User: The target is CdiI immunity protein domain-containing protein.

Target sequence: MREIRFFPDWGRKEPLWESDAYDYAVRGSDLSISPQLQADLRSYMRFWHEHFHEEDEWDSVLSKNHFSDEGSRLIRELSEQLKGCAVIVDERDEYARE

Starting nanobody, numbered sequentially along the chain: QVQLQESGGGLVQPGGSLRLSCAASGFTFRKSIMSWVRQAPGEGREWVSSIHARNFHKYYADSVKGRFTIARDNVKNTLYLLMDSLKSDDTAVYYCAKNEDGSTQVEEFEYWGQGTQVTVSS

Backbone model:
Amino acid sequence: MREIRFFPDWGRKEPLWESDAYDYAVRGSDLSISPQLQADLRSYMRFWHEHFHEEDEWDSVLSKNHFSDEGSRLIRELSEQLKGCAVIVDERDEYARE
Amino acid sequence: QVQLQESGGGLVQPGGSLRLSCAASGFTFRKSIMSWVRQAPGEGREWVSSIHARNFHKYYADSVKGRFTIARDNVKNTLYLLMDSLKSDDTAVYYCAKNEDGSTQVEEFEYWGQGTQVTVSS
Repeated sequence: MREIRFFPDWGRKEPLWESDAYDYAVRGSDLSISPQLQADLRSYMRFWHEHFHEEDEWDSVLSKNHFSDEGSRLIRELSEQLKGCAVIVDERDEYARE
Repeated sequence: QVQLQESGGGLVQPGGSLRLSCAASGFTFRKSIMSWVRQAPGEGREWVSSIHARNFHKYYADSVKGRFTIARDNVKNTLYLLMDSLKSDDTAVYYCAKNEDGSTQVEEFEYWGQGTQVTVSS
């Protein structure tokens, strides 16, 4: 079963990664997930690029809370749509603190 | 515009080491995923390694895993490739590239340096 890691980083359009794949960055369009979920994953990363800064991190508490809530929703939806095919590994805390 | 200039290549014996550097300008380096790509004589380009912008997480092609180390200096806008235990199969022109969306598919990379030659010869 595939393990797909979930975390944001600058330069990515989607928060999905797979360590054992030749193409380390995972595209939502290559997964069996809905077009709406694909779009939501991209919006999630646009929000990151706009509101998260390398020195001060979040520009507001509201942005931080929205990103946290949306990330949790996306992980649940990915897990549901990919049930039996992949496991979603939430790594947001590991990368967000550094 | 985007400028990438590699240096540090040369001739080295098998088992030897080299350190490649890439000076970057014309884009926000600290917010870009960066990659090394190589091209052996008569072959296509091969992705070698990438490094994350924020957390410096690193990923490597199986052919170089355990021997090569990618690194970056976001203050100096410089990307590095530390190559140890070099083999003749590592002979190639090495390119620095601004990564596109974290991809390992080299045909998707738009911005490249001029390359630096690494020759591993007995």

Expert: Every structure and outcome here comes from computational prediction rather than measurement.

User: What does T104F do to the binder?

Expert: Thr104 in CDR3 rests against the target's Tyr22 and Asp23, hydrogen bonding to Asp23 and the Tyr22 backbone. With phenylalanine, predicted affinity decreases sharply. The mutant cannot be placed reliably on the target, but a bulky ring with no hydroxyl probably suits this polar spot poorly.

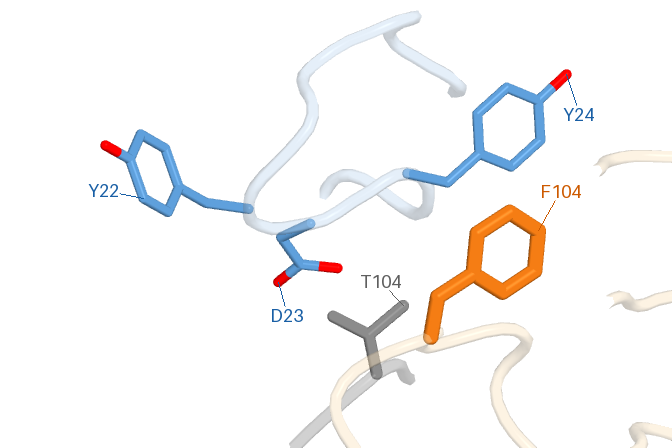
T104F is shown with the old side chain in gray, the new one in orange and target residues Tyr22, Asp23 and Tyr24 in blue. Throughout, dashed lines are the polar contacts of just the one model drawn; the discussion ignores those that don't recur across predictions.

User: What about I33V?

Expert: Ile33 in CDR1 lies against the target's Arg12. Predicted affinity decreases greatly, and no dependable binding arrangement emerges. Valine is one carbon shorter, so it may fail to reach the target.

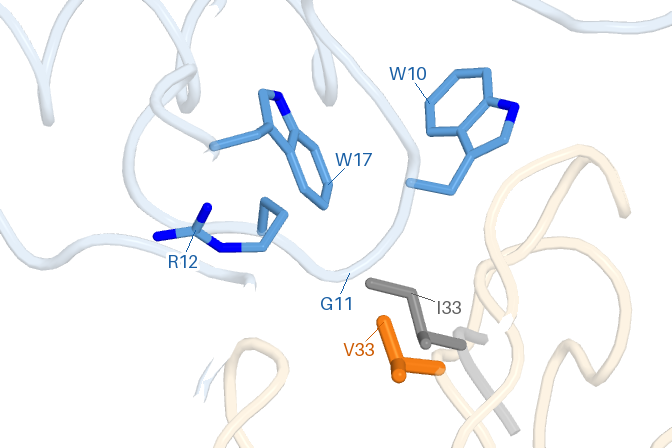
I33V is shown near target residues Trp10, Gly11, Arg12 and Trp17.

User: And I33L?

Expert: This alters the same contact with the target's Arg12. Predicted affinity decreases, though less than with valine. The mutant's placement is uncertain, but leucine matches isoleucine in size, which suggests that shape matters too.

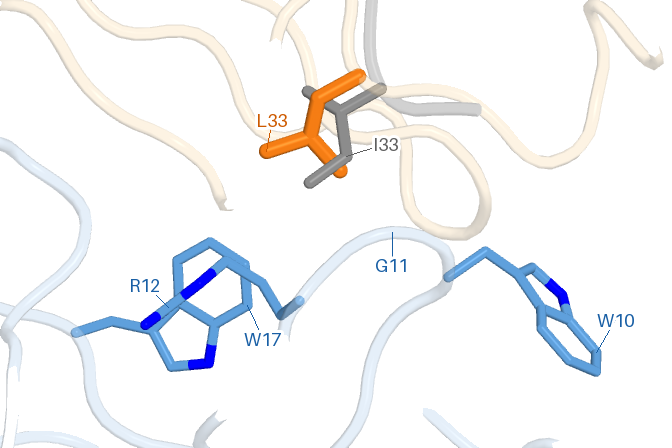
I33L appears beside target residues Trp10, Gly11, Arg12 and Trp17.

User: How does D101E fare?

Expert: Asp101 in CDR3 forms a salt bridge with the target's Arg12 and a hydrogen bond to its Lys13 backbone, close to the like-charged Glu14. The substitution brings a large decrease in predicted affinity, so the starting design remains the current lead. No trustworthy complex is available to inspect. Since the charge is unchanged, the extra length probably misplaces the carboxylate.

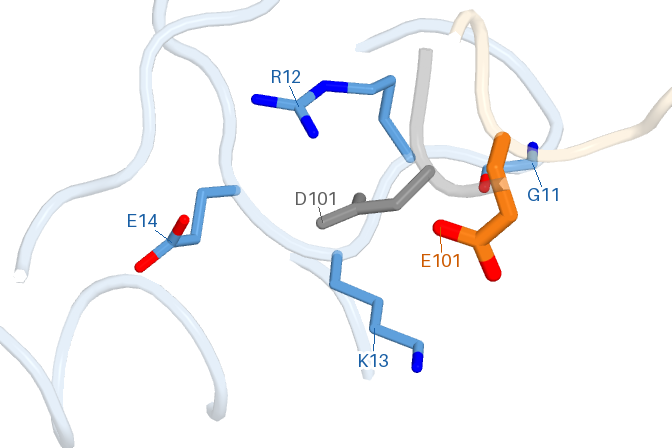
D101E is drawn with target residues Gly11, Arg12, Lys13 and Glu14.

User: What happens with H57R?

Expert: His57 in CDR2 only grazes the target's Glu94. Predicted affinity increases, and this mutant becomes the current lead. Arg57 forms salt bridges with the target's Glu91 and Glu94 and touches its Ala96, while the binder's Arg30 gains a salt bridge to the target's Glu55. A long, positive side chain seems to suit this acidic patch despite the target's nearby Arg5.

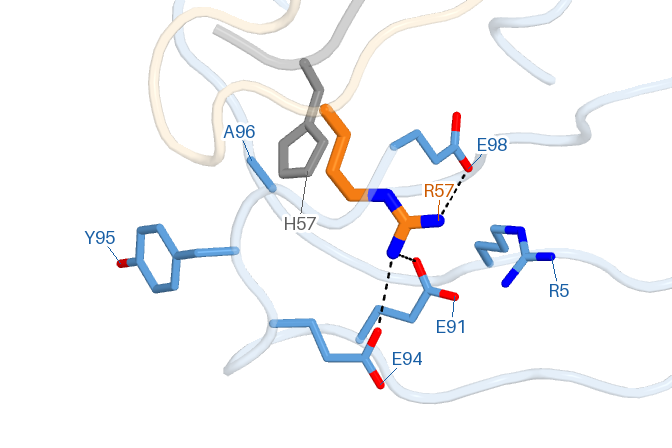
H57R is shown among target residues including Arg5, Glu91, Glu94 and Ala96.

User: What does Q105R do on that background?

Expert: Gln105 in CDR3 leans on the target's Tyr22 and hydrogen bonds to its side chain and backbone. With arginine, predicted affinity increases, so Q105R is carried forward. Arg105 forms a salt bridge with the target's Asp23. That pairing may outweigh both the closeness of the target's Arg27 and the loss of hydrogen bonds from the binder's Ser103 and Thr104 to Asp23.

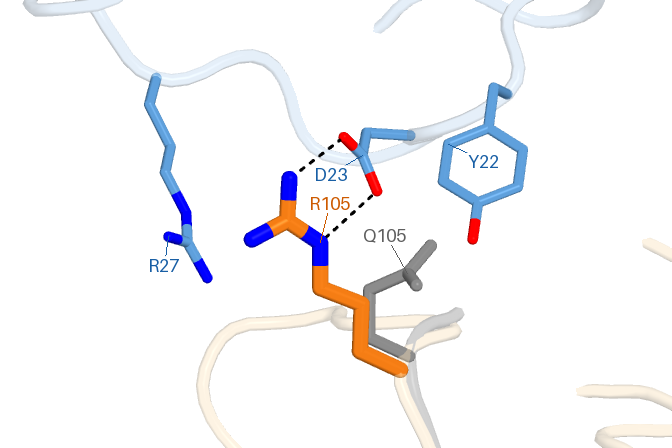
Q105R appears with target residues Tyr22, Asp23 and Arg27.

User: How about T104V?

Expert: In the current lead, Thr104 hydrogen bonds to the backbone of the target's Tyr22. Predicted affinity decreases with valine. It sits against the target's Tyr22 and Asp23 but cannot make that bond. Valine has nearly threonine's shape, so the missing hydroxyl is the likely cause.

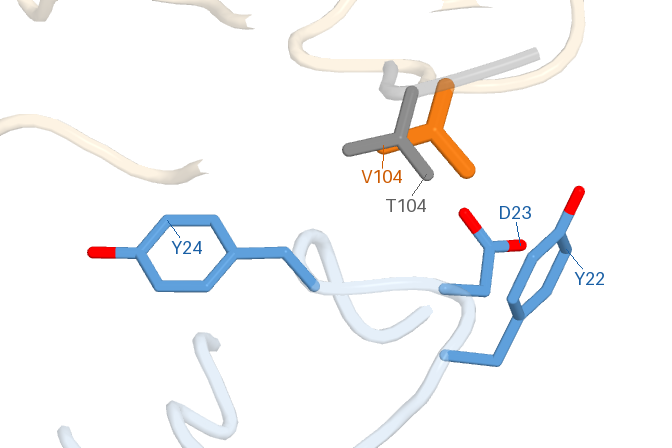
T104V is drawn beside target residues Tyr22, Asp23 and Tyr24.

User: And T104N?

Expert: The same hydrogen bond to the target's Tyr22 backbone is involved. Predicted affinity is essentially unchanged, and the current lead keeps threonine. Asparagine also makes the bond, supporting the idea that this position favors a compact hydrogen bond donor.

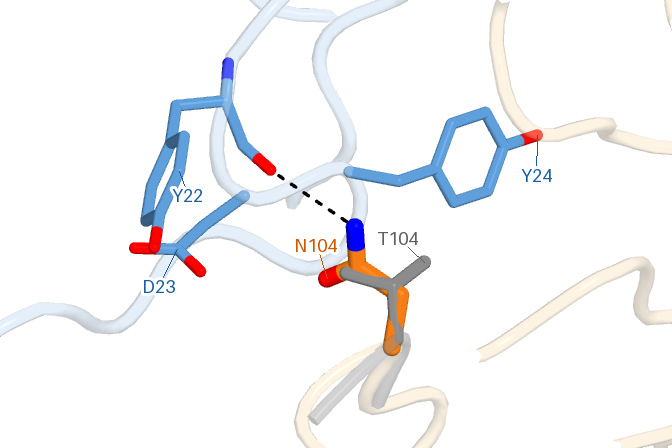
T104N is shown next to target residues Tyr22, Asp23 and Tyr24.

User: What do H52T and N55S do together?

Expert: Both are in CDR2. His52 contacts the target's Phe7, Asp9, Trp17 and Tyr24, hydrogen bonding to Asp9 and Tyr24. The binder's Asn55 touches the target's Tyr95 and shares a backbone hydrogen bond with its Ala96. Predicted affinity increases, and both substitutions join the current lead.

Thr52 and Ser55 each hydrogen bond to the target's Asp9, and they touch its Trp17 and Tyr95, respectively. The binder's Trp47 now meets the target's Tyr22, and its Ser50 bonds to the target's Tyr24, although its Ala53 loses a backbone bond to Asp9. Small hydroxyl side chains may fit better around that aspartate, but neither substitution can be credited alone.

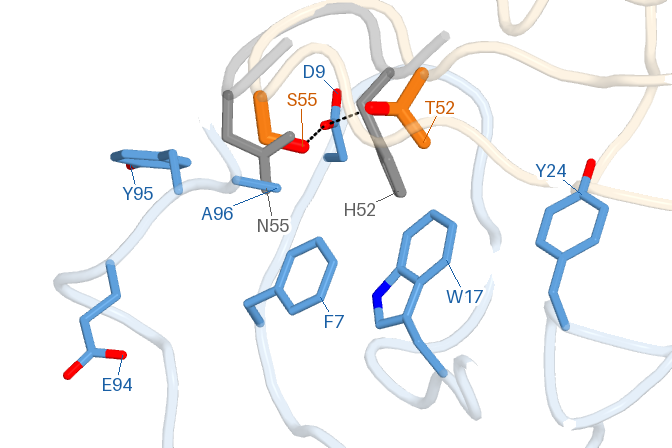
H52T and N55S are shown with target residues including Phe7, Asp9, Trp17, Tyr24 and Tyr95.

User: What about T52H with G102E?

Expert: Thr52 engages the target's Asp9 and Trp17, while the backbone of Gly102 in CDR3 hydrogen bonds to the target's Tyr24. Predicted affinity decreases steeply, and the mutant has no reliable placement. Glutamate may crowd a spot suited to glycine, or histidine may disturb the bonding around Asp9. The two effects cannot be separated.

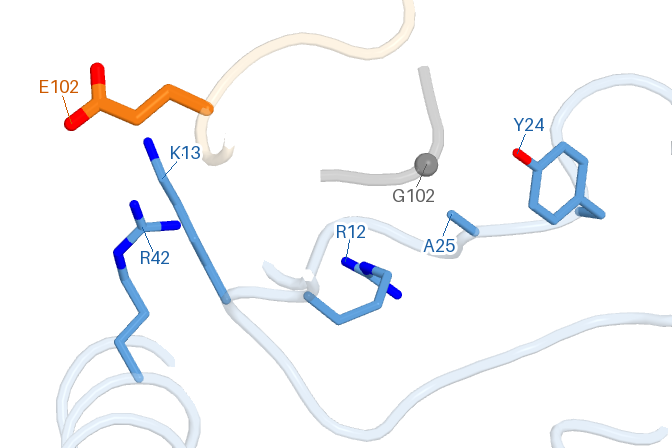
G102E is laid onto the earlier design's pose, near target residues including Arg12, Lys13, Tyr24 and Ala25.

User: What is the effect of Y59L?

Expert: Tyr59 in CDR2 nestles against the target's Trp17 and Tyr24. There is a large decrease in predicted affinity. Leucine keeps the Tyr24 contact but loses Trp17. The binder's Trp47 also parts from the target's Tyr22, and its Ser50 from Tyr24, so the tyrosine ring probably supports a wider aromatic cluster.

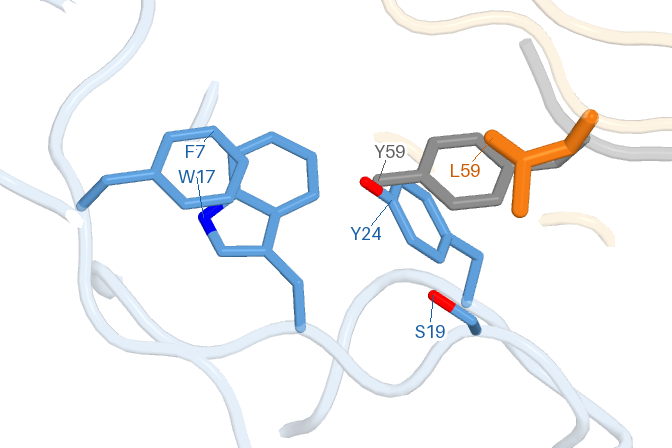
Y59L appears among target residues Phe7, Trp17, Ser19 and Tyr24.

User: How does R57K compare?

Expert: In the current lead, Arg57 lies against the target's Phe7 and forms a salt bridge with its Glu91. Predicted affinity stays about level, and arginine is retained. Lysine reproduces both contacts, suggesting that either long, positive side chain can serve.

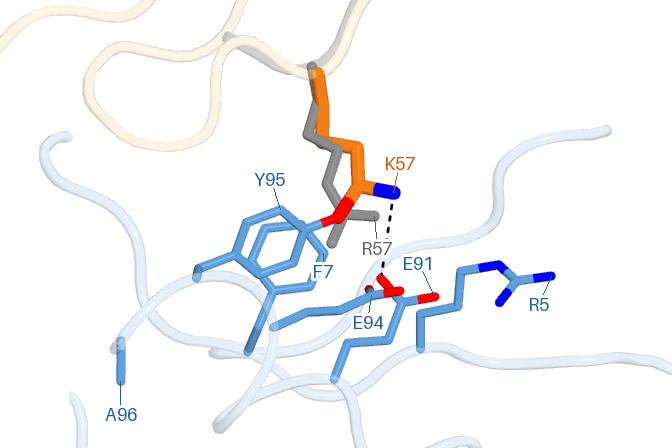
R57K is drawn with target residues including Arg5, Phe7, Glu91 and Glu94.

User: What happens with D101Y?

Expert: Asp101 hydrogen bonds along the target's Gly11, Arg12 and Lys13 and pairs with the charge of Arg12. Predicted affinity decreases sharply. Tyrosine keeps the backbone bond to Arg12 and still touches Lys13, but the salt bridge and the bonds to Gly11 and Lys13 disappear. Extra contacts from the binder's Ile33 and Thr104 apparently cannot compensate.

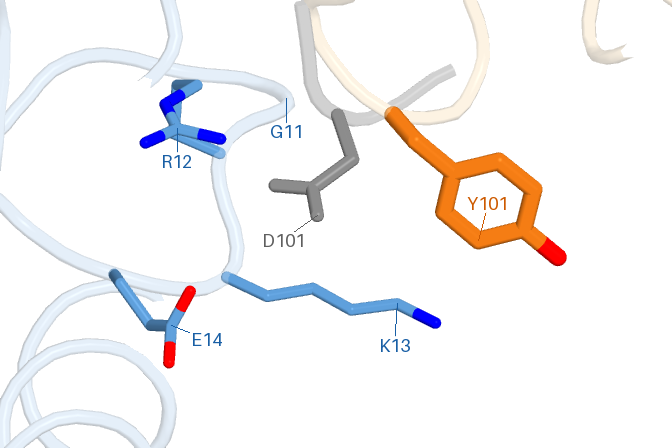
D101Y is shown beside target residues Gly11, Arg12, Lys13 and Glu14.

User: And K31W combined with Y59N?

Expert: Lys31 in CDR1 rests on the target's Trp10, and the binder's Tyr59 on the target's Trp17 and Tyr24. For this pair, predicted affinity decreases greatly, leaving the complex too uncertain to describe. Losing the ring at position 59 could explain it, as Y59L suggests, but the effect of K31W alone is unknown.

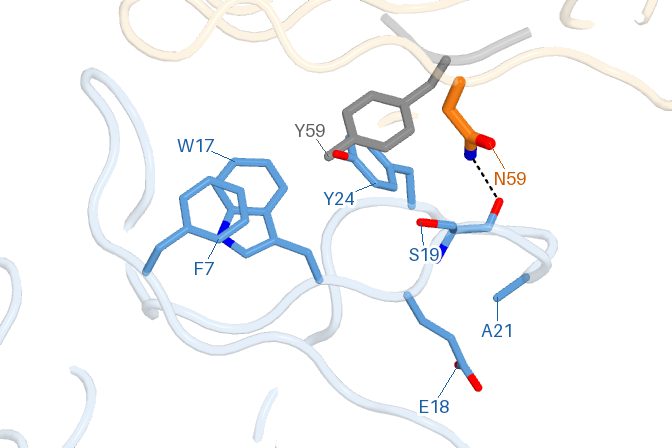
Y59N appears with target residues including Phe7, Trp17, Ser19 and Tyr24.

User: What do S50I and R105Y do?

Expert: Ser50 in CDR2 touches and hydrogen bonds to the target's Tyr24. In the current lead, Arg105 sits near the target's Arg27 and no longer shows its earlier salt bridge. Predicted affinity decreases by a wide margin. Ile50 still touches Tyr24 but loses the hydrogen bond, while the binder's Tyr105 meets the target's Tyr22 and bonds to its Asp23. The lost serine hydroxyl, the lost positive charge or both may be responsible.

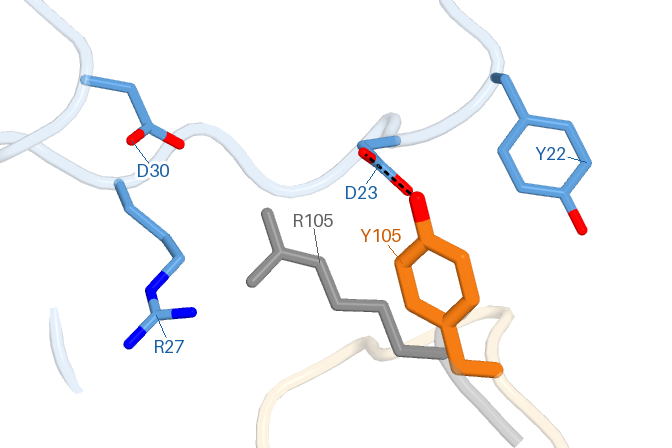
R105Y is drawn near target residues Tyr22, Asp23, Arg27 and Asp30.

User: How about I33Q?

Expert: Ile33 contacts the target's Arg12 in the current lead. Predicted affinity hardly moves, so isoleucine stays. Glutamine only brushes the target's Trp10, Gly11, Arg12, Trp17 and Tyr24, and the binder's Ala53 regains its backbone bond to the target's Asp9. These contacts do not explain why glutamine is tolerated when valine and leucine are not, though those substitutions are made in the starting design.

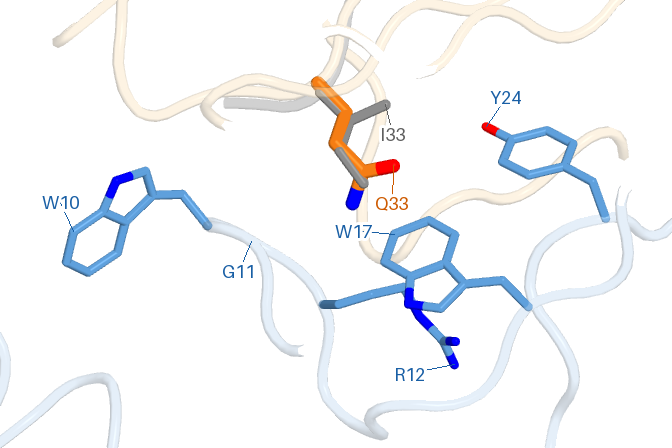
I33Q is shown among target residues Trp10, Gly11, Arg12, Trp17 and Tyr24.

User: What about S55K with D101I?

Expert: Ser55 hydrogen bonds to the target's Asp9 and touches its Tyr95, while the binder's Asp101 engages the target loop from Gly11 to Lys13. Predicted affinity decreases sharply. Lys55 reaches the target's Phe7 and the backbone of its Glu91 and Glu94, but gives up the side-chain bond to Asp9. The binder's Ile101 loses the salt bridge to the target's Arg12 and the bonds to Gly11 and Lys13. The other position 101 mutants suggest that losing aspartate is costly, although S55K may contribute.

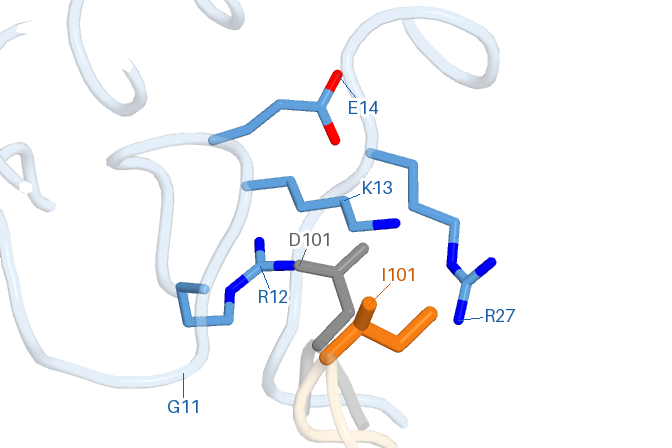
D101I appears with target residues Gly11, Arg12, Lys13, Glu14 and Arg27.

User: Which design is best overall?

Expert: It is the one carrying H52T, N55S, H57R and Q105R, with a large increase in predicted affinity over the start and a confidently modelled interface.

Final sequence: QVQLQESGGGLVQPGGSLRLSCAASGFTFRKSIMSWVRQAPGEGREWVSSITARSFRKYYADSVKGRFTIARDNVKNTLYLLMDSLKSDDTAVYYCAKNEDGSTRVEEFEYWGQGTQVTVSS

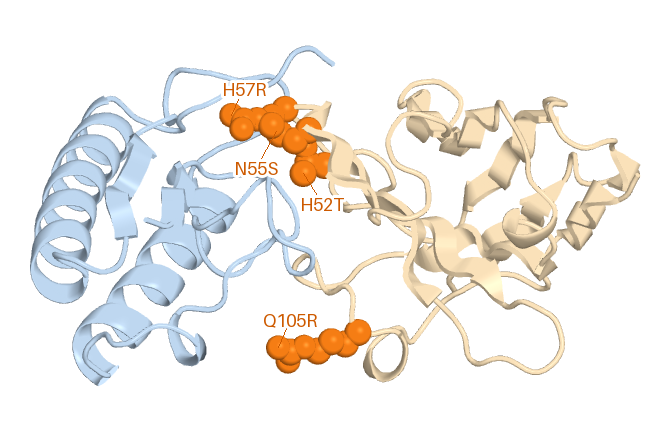
The whole final complex is shown with the target in pale blue, the binder in pale orange and the side chains that differ from the start as orange spheres.

User: What does this target want from a binder?

Expert: The predictions favor closely fitted polar contacts and aromatic packing across a site made mostly of loops. Binder position 101 favors aspartate, whose charge and short reach appear to match the target's Gly11 to Lys13 loop. Position 59 favors tyrosine against the target's Trp17 and Tyr24, flanked by the binder's Trp47 and Ser50.

In CDR2, the favored pattern is small hydroxyl side chains at 52 and 55, assessed as a pair, around the target's Asp9, with arginine or lysine at 57 facing its Glu91. The binder's Arg54 also lies against the target's Trp10, Trp48, Phe52 and Tyr95, though no mutant tests it. In CDR3, position 104 favors a compact donor such as threonine or asparagine. Arginine is preferred to glutamine at 105, although its final contacts do not show why.

The predictions argue against replacing the binder's Asp101, even with glutamate, removing the ring at 59, placing valine or phenylalanine at 104, or using valine or leucine at 33. Larger residues at 50 and 102 are also suspect, but only from paired substitutions. Even a chemically conservative change can decrease predicted affinity here, so length and shape deserve as much attention as charge.